# Questions at the Interface: Mutating an Antibody Against a Zinc Finger Domain

Target, the YgiT-type zinc finger domain-containing protein from unclassified Candidatus Altiarchaeales: MKEKEKCQFCGGILDHKKTNVDLRVNNEFIIFEDVPAKVCGQCGEKYFSAEVYTIIEERVKKKEDVKKVINVPVMCFPVSV

Starting antibody, heavy and light variable domains, each numbered sequentially: VH: EVQLVESGGGLVQPGGSLRLSCAASGFSLLLYEMHWVRQAPGKGLEWVAYINPSKGSISYADSVKGRFTISADTSKNTAYLQMNSLRAEDTAVYYCARLLWLDGKLEVYWGQGTLVTVSS VL: DIQMTQSPSSLSASVGDRVTITCRASQSIGYALAWYQQKPGKAPKLLIYSADTLESGVPSRFSGSRSGTDFTLTISSLQPEDFATYYCQQYDRYTGLWTFGQGTKVEIK

The predicted pose of the binder on its target:
């Protein structure tokens, strides 16, 4: 049996998946879709390679390859009742 | 080559303020955790503060809440610790530490430390 | 808050001795525990993470183990360069909170 990598927090097994990454950067909200990751099946923690980090950082810095822009409502919470 | 360099330490009177800087080179702070850890002379390690800029997460030790503020400028690849209302017990060497969880492996880098002395 | 109780606070040992240092967490932390070595005037050095995973470049005489909330660092055969202070550290993935044990000074006998 091939031993799988374990999660650094809970000891769960890491699975190779693609996942969305939501970032808050300099008052912007940026979504990356289909990012390769190792994801803990037990606690959901996500781990990325150095290459993935580099791609994300370059794309955020240069604002290249924007797939689409969506409007995100910012809602007020009512003053107490 | 990955390096962290702290600066901004020095001698300050009680009630005073200092801002520490942790400049990173060889990597970007965008997706990294940054921590400040201090060590009083002859004492153990004490965690102070944490920031993860991409998640917007910040936490402080109870001993510094309300007095210290951690921040990061990812465009300058630098984290900061603003220390206000300083007390004698804040005297310590202050380290910054950068963490990255790479494919389930922890990579940890520490700076050399910067000394803060709070004394009349 | 999570408390880490590290023992002993100091010990004296000879080169070649087996050294055991323990930490107990006040509540379950899973595998989220690291061991650090620190020499005077230097920043801490990571030895072990995830309770039992040896950091790259760290000699195999260092090992970590976990039993529930009890964690152990073992040096199987103490070397002259191992005289230092050792800290355990828990790390909280949700808040980023770290807690260090009080430290164990390992001194030459």
């Amino acid at each position: 049996m091939k031993e799988k990598e374990k999660c650094q927090f809970c000891g769960g097994i890491l699975d190779h998946k693609k996942t969305n990454v939501d970032l808050r950067v300099n008052n912007e909200f940026i979504i990356f879709e289909d990012v390769p990751a190792k994801v803990c099946g037990q606690c959901g923690e996500k781990y990325f390679s150095a290459e993935v980090y580099t791609i994300i950082e370059e794309r955020v810095k240069k604002k290249e390859d924007v797939k689409k822009v969506i409007n995100v409502p910012v809602m007020c919470f009512p003053v107490s009742v | 080559e990955v390096q962290l360099v702290e600066s901004g330490g020095g001698l300050v009177q009680p009630g005073g303020s200092l801002r520490l800087s942790c400049a990173a080179s060889g990597f970007s702070l965008l997706l990294y955790e940054m921590h400040w850890v201090r060590q009083a002379p002859g004492k153990g390690l004490e965690w102070v503060a944490y920031i993860n800029p991409s998640k917007g997460s910040i936490s402080y030790a109870d001993s510094v809440k309300g007095r210290f503020t951690i921040s990061a400028d990812t465009s300058k690849n630098t984290a900061y610790l603003q220390m206000n209302s300083l007390r004698a017990e804040d005297t310590a060497v202050y380290y910054c530490a950068r963490l990255l969880w790479l494919d389930g492996k922890l990579e940890v880098y520490w700076g050399q430390g910067t000394l803060v002395t709070v004394s009349s | 808050d999570i408390q880490m109780t590290q023992s002993p606070s100091s010990l004296s040992a000879s080169v070649g001795d087996r050294v055991t240092i323990t930490c107990r967490a006040s509540q379950s932390i899973g595998y989220a525990l690291a061991w650090y070595q620190q020499k005077p005037g230097k920043a801490p050095k990571l030895l072990i993470y995830s309770a039992d995973t040896l950091e790259s470049g760290v000699p195999s005489r260092f090992s970590g183990s976990r039993s529930g909330t009890d964690f152990t660092l073992t040096i199987s055969s103490l070397q002259p360069e191992d005289f230092a202070t050792y800290y355990c550290q828990q790390y909280d993935r949700y808040t980023g909170l770290w807690t260090f044990g009080q430290g164990t000074k390992v001194e030459i006998k």

Every structure and every binding outcome described here is inferred by computation; none has been observed in an experiment.

## Step 1: heavy S28R + heavy K55L

Q: In the starting design, heavy Ser28, in CDR-H1, hydrogen-bonds to target Glu57 and rests against it. Heavy Lys55, in CDR-H2, only grazes target Glu45. What happens when arginine replaces the serine and leucine replaces the lysine?

A: The pair scores below the starting design, which remains the incumbent. The model offers no reliable placement for either new side chain, so the contacts don't explain the drop. Arginine's positive charge should suit Glu57, so charge at position 28 does not account for it. Leucine does give up a positive charge near Glu45, which may contribute.

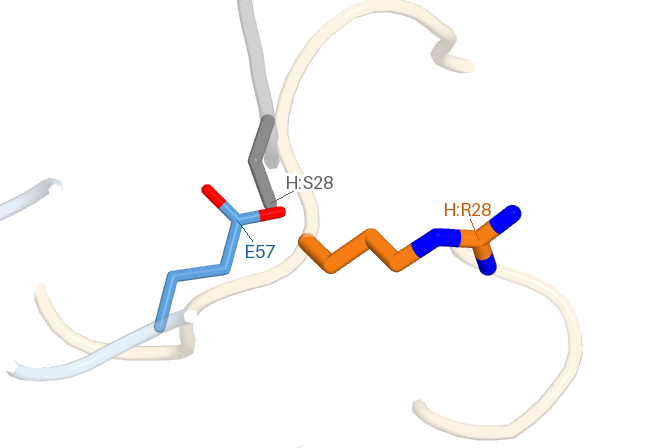
Heavy S28R near target Glu57, with the old side chain in gray, the new one in orange and the target's residue in blue. Only one of the repeated predictions is pictured each time, with dashes for its possible hydrogen bonds; the text goes by what most predictions agree on, which may be fewer bonds.

## Step 2: heavy L31I + heavy L102E

Q: Heavy Leu31, in CDR-H1, sits against target Leu23, Tyr53 and Ile56. Heavy Leu102, in CDR-H3, covers target Ala50. How does the design fare with isoleucine at 31 and glutamate at 102?

A: It is less likely to bind, by the model, and the incumbent stays. The variant's pose is too uncertain to read new contacts from. A plausible reason is that glutamate brings a negative charge to a spot where leucine had met the small, apolar Ala50. The two mutations came together, so the share of each is unknown.

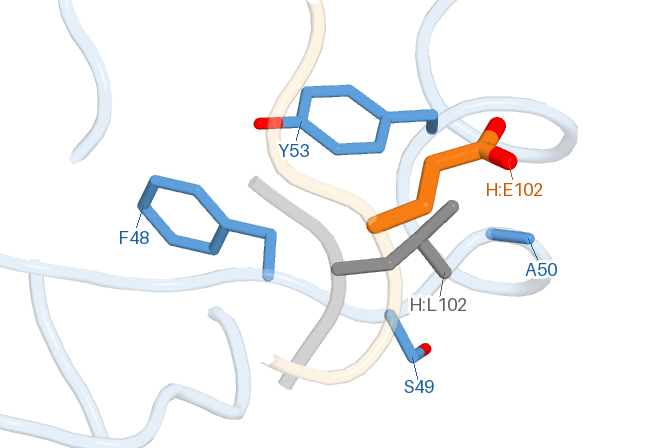
Heavy L102E, drawn with target Phe48, Ser49, Ala50 and Tyr53.

## Step 3: light G30F + light R93F

Q: On the light chain, Gly30 in CDR-L1 brushes target Phe9. Arg93 in CDR-L3 does more: it lies against Phe9 and Cys43, hydrogen-bonds to the backbone of Cys43 and forms a salt bridge with Glu45. What if both become phenylalanine?

A: The model ranks this variant lower, and the incumbent is kept. No dependable pose comes with it. Phenylalanine is uncharged, so it cannot replace arginine's salt bridge with Glu45, and that is a likely part of the loss. What the new ring at position 30 does remains unresolved.

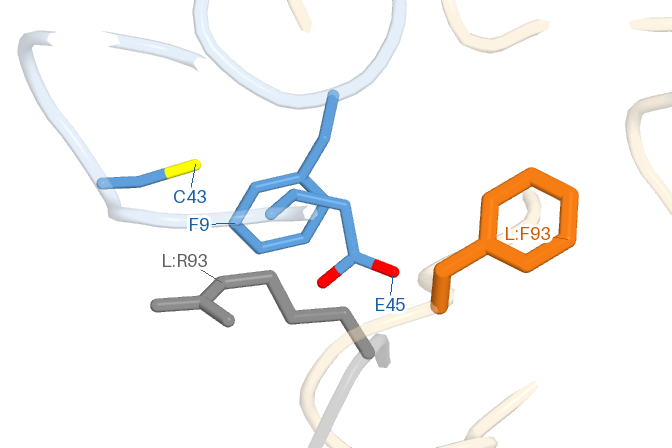
Light R93F, drawn with target Phe9, Cys43 and Glu45.

## Step 4: heavy L102F + light R93E

Q: Two positions return with different replacements. Heavy Leu102 still covers target Ala50, and light Arg93 still pairs with target Glu45 while touching Phe9 and Cys43. What do phenylalanine at 102 and glutamate at 93 do?

A: The predicted rank falls below the incumbent, which carries on unchanged. Where the new side chains settle is unclear in the model. The simplest inference concerns charge: glutamate at 93 would face Glu45 with like charge where there had been an attraction. Whether the larger ring at 102 also hurts cannot be told from this pair.

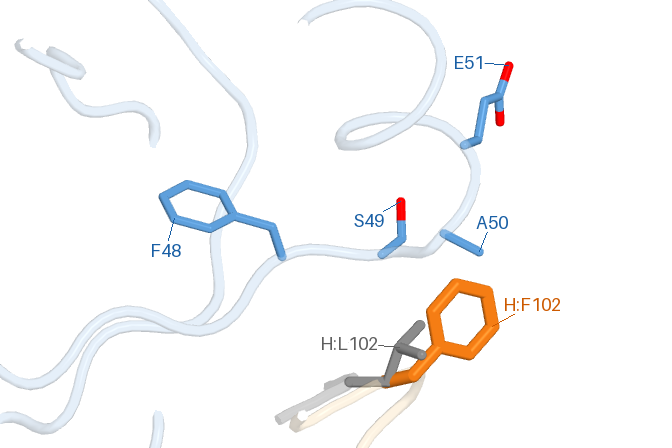
Heavy L102F, laid onto the earlier design's pose, with target Phe48, Ser49, Ala50 and Glu51.

## Step 5: heavy K55R + light G30N

Q: Heavy Lys55 and light Gly30 both sit at the margin, the first grazing target Glu45 and the second target Phe9. Does it matter if they become arginine and asparagine?

A: Hardly, by the model: the variant scores level with the incumbent, which keeps its place. The new contacts cannot be read with confidence. Arginine preserves lysine's positive charge, and neither original residue had much contact to lose, which fits a flat result.

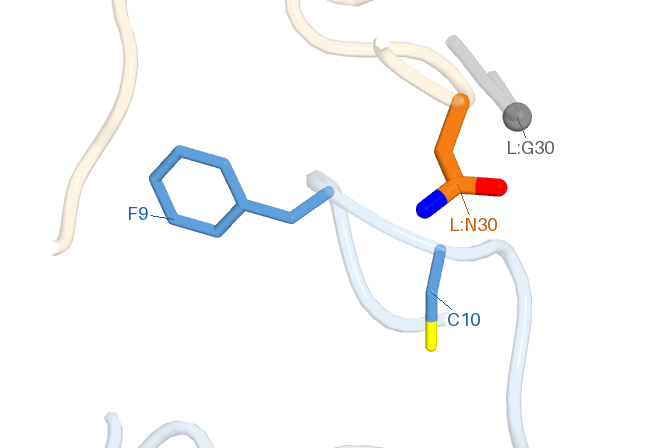
Light G30N, drawn with target Phe9 and Cys10.

## Step 6: heavy L30F + heavy L102I

Q: Heavy Leu30, in CDR-H1, nestles against target Val25, Glu57 and Val60, while heavy Leu102 in CDR-H3 covers target Ala50. What follows from phenylalanine at 30 and isoleucine at 102?

A: The pair scores above the starting design and becomes the new incumbent. Phe30 keeps all three of its predecessor's neighbors, and Ile102 touches Tyr53 as well as Ala50. Nearby, the side chain of heavy Asp103 gains a hydrogen bond to the backbone of Ala50. In exchange, the backbone of heavy Gly104 loses its hydrogen bond to Gln8, and light Tyr49 loses its packing there. The likely benefit is apolar contact, but the model does not say which mutation supplies it.

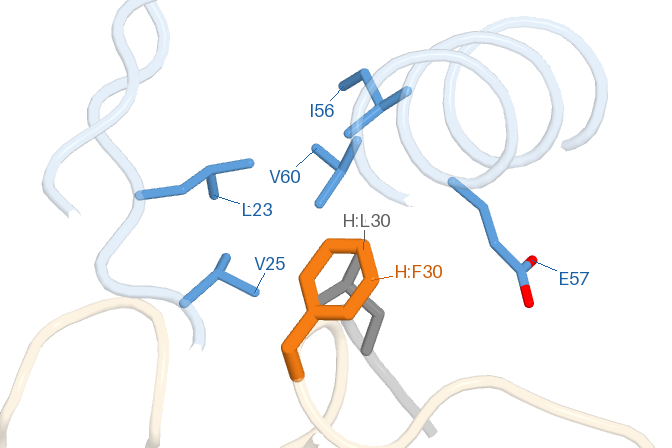
Heavy L30F, drawn with target Leu23, Val25, Ile56, Glu57 and Val60.

## Step 7: heavy F30I + heavy L31S

Q: In the new incumbent, heavy Phe30 meets target Val25, Glu57 and Val60, and heavy Leu31 beside it meets Tyr53 and Glu57. What if these become isoleucine and serine?

A: This version is less likely to bind, by the model, so both original residues stay. Its pose is not settled enough to list contacts. Serine is smaller and more polar than leucine, and isoleucine lacks phenylalanine's ring, so a loss of apolar surface is a reasonable inference for the pair.

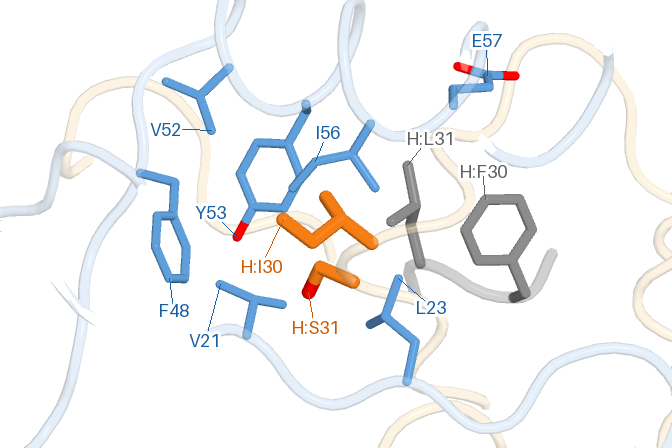
Heavy F30I + heavy L31S, laid onto the earlier design's pose, with target Val21, Leu23, Phe48, Val52, Tyr53, Ile56 and Glu57.

## Step 8: heavy L100R + light Y49H

Q: Heavy Leu100, in CDR-H3, rests on target Tyr53. Light Tyr49, a framework residue, only just reaches Gln8. Can arginine and histidine stand in for them?

A: They can, as far as the model distinguishes: the variant ranks about even with the incumbent, which is retained. Arg100 still lies on Tyr53, and His49 still only grazes Gln8. Heavy Ile102 gains contact with Ser49, while heavy Phe30 loses Glu57 and heavy Asp103 loses its hydrogen bond to the backbone of Ala50. Since both mutated positions keep their main neighbors, a small net effect is unsurprising.

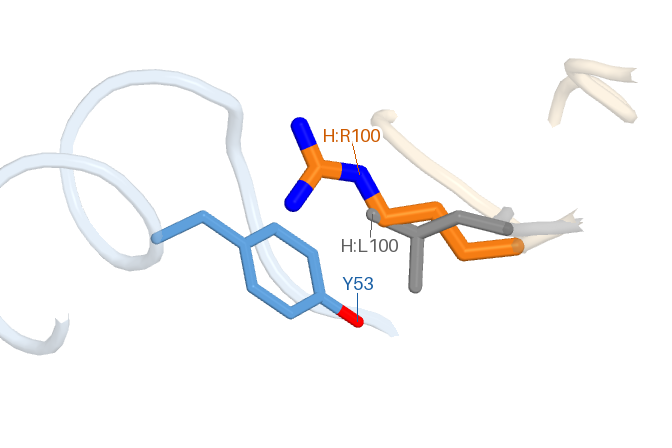
Heavy L100R, drawn with target Tyr53.

## Step 9: heavy S28T + light G30Y

Q: Heavy Ser28 now hydrogen-bonds to target Glu57 through both its backbone and its side chain, and also packs there. Light Gly30 still skims Phe9. What do threonine and tyrosine bring?

A: No real change in the predicted score, so the incumbent holds. Thr28 packs on Glu57 and Lys61 but makes neither hydrogen bond. Tyr30 spreads over Gln8, Phe9, Cys10 and Gly11. Elsewhere, light Tyr31 loses its backbone pairing with Phe9, light Ser50 its hydrogen bond to the backbone of Gln8, and heavy Phe30 its contact with Glu57. Perhaps the added aromatic surface is offset by the lost polar contacts.

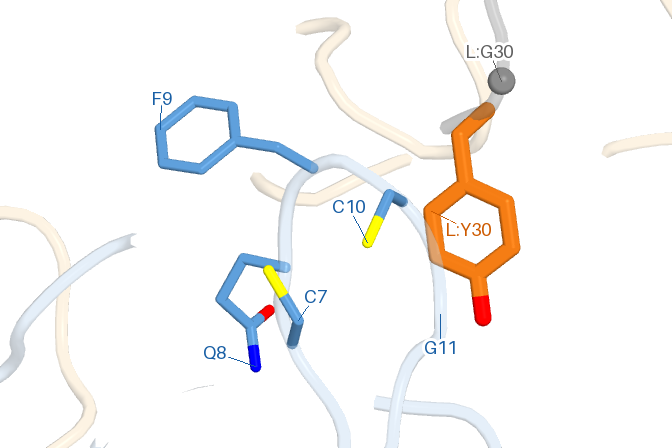
Light G30Y, drawn with target Cys7, Gln8, Phe9, Cys10 and Gly11.

## Step 10: heavy D103S + light Y91I

Q: Heavy Asp103, in CDR-H3, pairs backbone to backbone with target Phe48, packs on Ser49 and hydrogen-bonds to the backbone of Ala50. Light Tyr91, in CDR-L3, lies on Phe9. What if they turn into serine and isoleucine?

A: The model sees a near tie, and the incumbent remains. Ser103 keeps the pairing with Phe48 and takes up hydrogen bonds with Glu5 and Lys38, also packing on the latter. It gives up Ser49 and Ala50. Ile91 barely meets Phe9, and heavy Ile102 loses Tyr53. New polar contacts may make up for weaker packing, though the pair cannot show that directly.

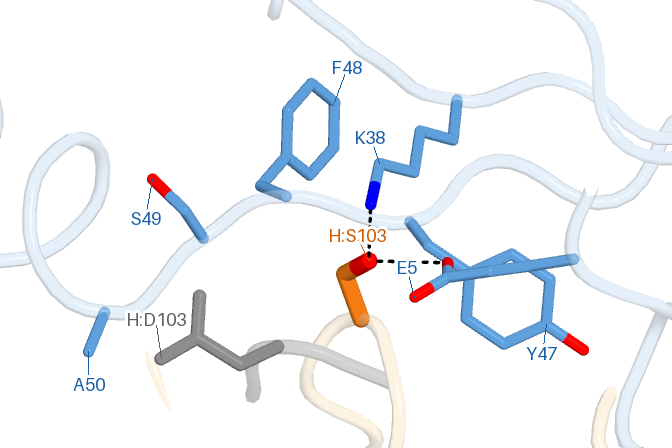
Heavy D103S, drawn with target Glu5, Lys38, Tyr47, Phe48, Ser49 and Ala50.

## Step 11: light Y91W + light L97R

Q: Light Tyr91 of the incumbent lies on target Phe9, and light Leu97, also in CDR-L3, has no lasting contact with the target. What comes of tryptophan at 91 and arginine at 97?

A: The variant ranks higher in the predictions and takes over as the incumbent. Trp91 still packs on Phe9, Arg97 still touches nothing steadily, and heavy Phe30 loses its contact with Glu57. The listed contacts therefore don't explain the gain. Tryptophan's larger aromatic surface against Phe9 is a fair guess, but arginine's part has not been isolated.

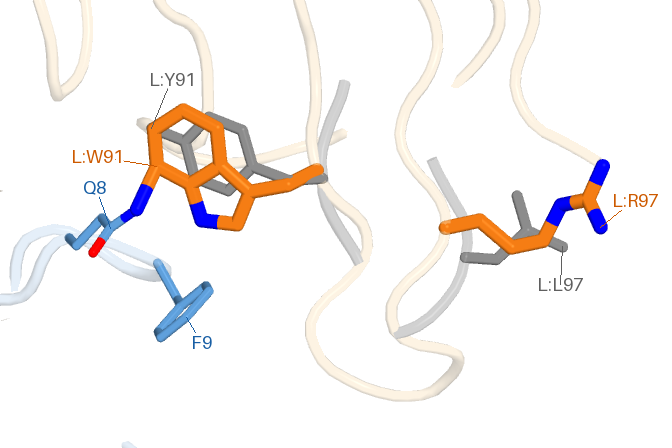
Light Y91W + light L97R, drawn with target Gln8 and Phe9.

## Step 12: heavy P53W + light R93E

Q: Heavy Pro53, in CDR-H2, scarcely meets target Arg24. Light Arg93 packs on Phe9 and Cys43 and keeps its salt bridge with Glu45. How does the design respond to tryptophan at 53 and glutamate at 93?

A: Badly: it scores far below the incumbent in the model, and neither mutation is kept. The pose is too doubtful to interpret in detail. As before, glutamate would set a negative charge against Glu45, a likely contributor. The bulky tryptophan may matter too, but nothing here separates the two.

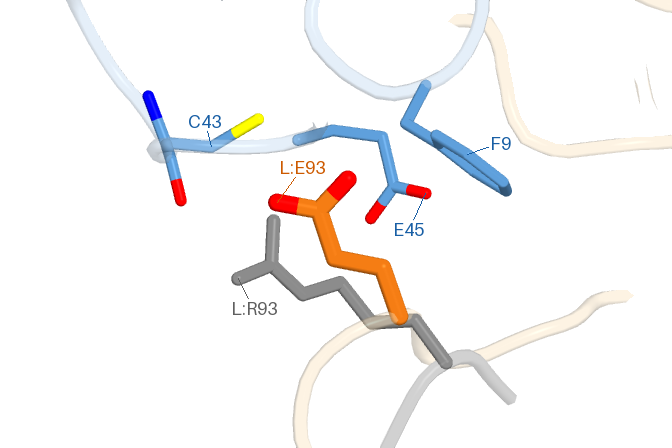
Light R93E, drawn with target Phe9, Cys43 and Glu45.

## Step 13: heavy G104L

Q: Heavy Gly104, in CDR-H3, has no side chain beyond a hydrogen and makes no steady contact with the target in the incumbent. What does leucine do there, as a lone mutation?

A: It is more likely to bind, by the model, and becomes the incumbent. Leu104 packs on Glu5, Gln8, Leu14 and Tyr47. Next to it, heavy Asp103 gains a salt bridge with Lys38 but sits near the like-charged Glu5, and its side chain gives up its contacts with Ser49 and Ala50. Because the mutation stands alone, the predicted gain belongs to it, probably through new apolar contact.

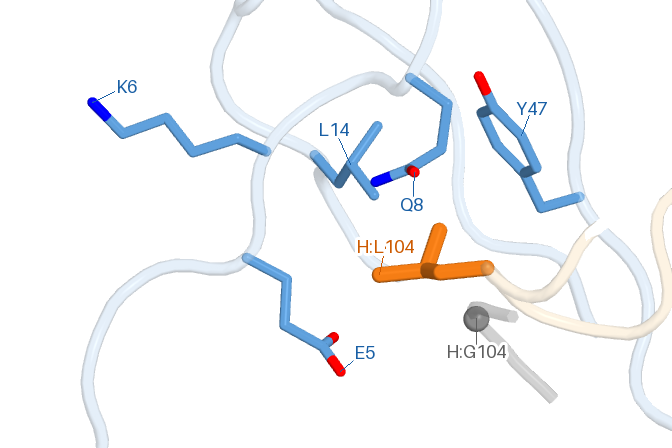
Heavy G104L, drawn with target Glu5, Lys6, Gln8, Leu14 and Tyr47.

## Step 14: heavy L31S + light Y31I

Q: Two residues share the number 31. The heavy chain's leucine packs on target Glu57. The light chain's tyrosine, in CDR-L1, pairs backbone to backbone with Phe9 and covers Phe9, Cys10 and Gly11. What if they become serine and isoleucine?

A: The predicted rank drops a long way, and the incumbent stands. The model does not place the altered side chains securely. Both changes remove surface that had been in contact, apolar on one chain and aromatic on the other, which may be why the fall is large. Their shares are not separable.

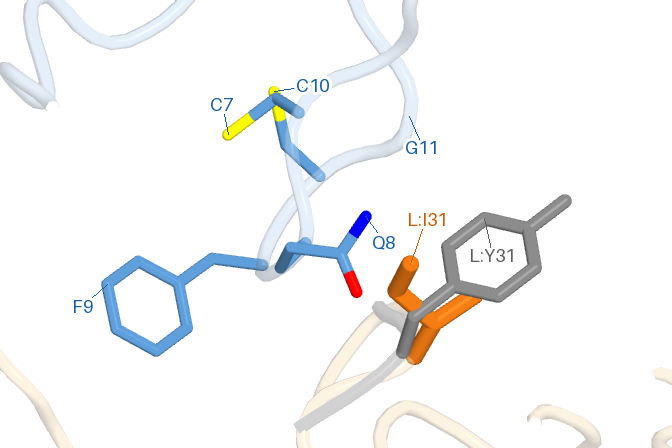
Light Y31I, laid onto the earlier design's pose, with target Cys7, Gln8, Phe9, Cys10 and Gly11.

## Step 15: light Y31L + light Y49M

Q: Light Tyr31 again covers target Phe9, Cys10 and Gly11 and pairs with the backbone of Phe9, while light Tyr49 grazes Gln8. Can leucine and methionine replace these two tyrosines?

A: Not without cost, by the model: the variant scores below the incumbent, which is unchanged. Leu31 retains the backbone pairing and its packing on Phe9 and Cys10 but loses Gly11, and Met49 has no steady contact. Losing aromatic surface is the likely theme, with the split between the positions unknown.

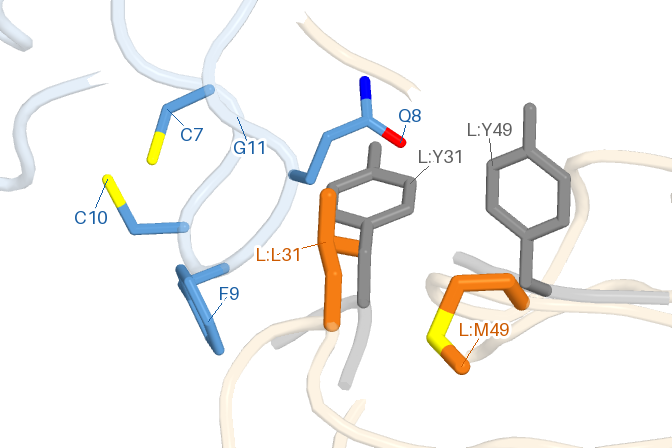
Light Y31L + light Y49M, drawn with target Cys7, Gln8, Phe9, Cys10 and Gly11.

## The overall best

The best design is the incumbent from step 13. It carries heavy L30F, L102I and G104L with light Y91W and L97R, and the model ranks it far above the starting antibody, with moderate confidence in its interface.

Final antibody, heavy and light variable domains: VH: EVQLVESGGGLVQPGGSLRLSCAASGFSLFLYEMHWVRQAPGKGLEWVAYINPSKGSISYADSVKGRFTISADTSKNTAYLQMNSLRAEDTAVYYCARLLWIDLKLEVYWGQGTLVTVSS VL: DIQMTQSPSSLSASVGDRVTITCRASQSIGYALAWYQQKPGKAPKLLIYSADTLESGVPSRFSGSRSGTDFTLTISSLQPEDFATYYCQQWDRYTGRWTFGQGTKVEIK

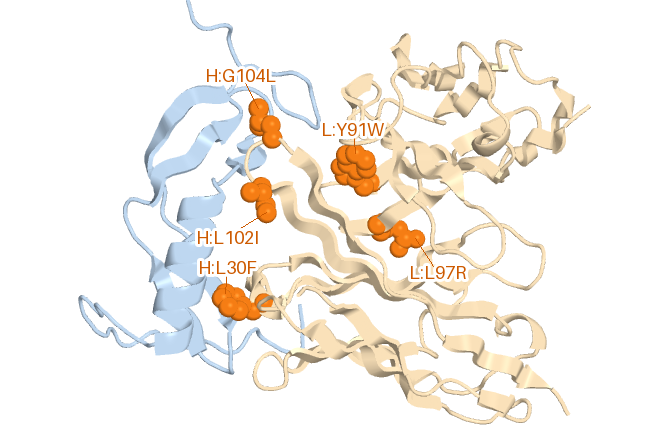
The whole final complex, with the target in pale blue, the binder in pale orange and the side chains that differ from the start as orange spheres.

## What this target wants from a binder

The predictions favor an apolar heavy-chain surface. Position 30 does well with phenylalanine near Val25 and Val60, and position 31 with leucine, since each variant containing a replacement there ranks lower. At 102, beside Ala50 and Tyr53, isoleucine appears in a winning pair, while glutamate and phenylalanine appear in losing ones. Leucine at 104 has the clearest support, having been tested alone.

On the light chain, the predictions favor aromatic side chains around Phe9: tyrosine at 31 and, less certainly, tryptophan at 91. Position 93 calls for arginine, whose positive charge answers Glu45. Every variant that replaces it scores lower, although always with a partner mutation.

Some positions look tolerant. Light Gly30 accepts asparagine or tyrosine in level pairs, heavy Leu100 accepts arginine, and heavy Lys55 accepts arginine, which keeps its charge.

What to avoid, on these predictions, is negative charge facing Glu45, polar replacements at heavy 31, and loss of the aromatic ring at light 31. Most of these lessons come from paired mutations, so they are best held as leads to test one at a time.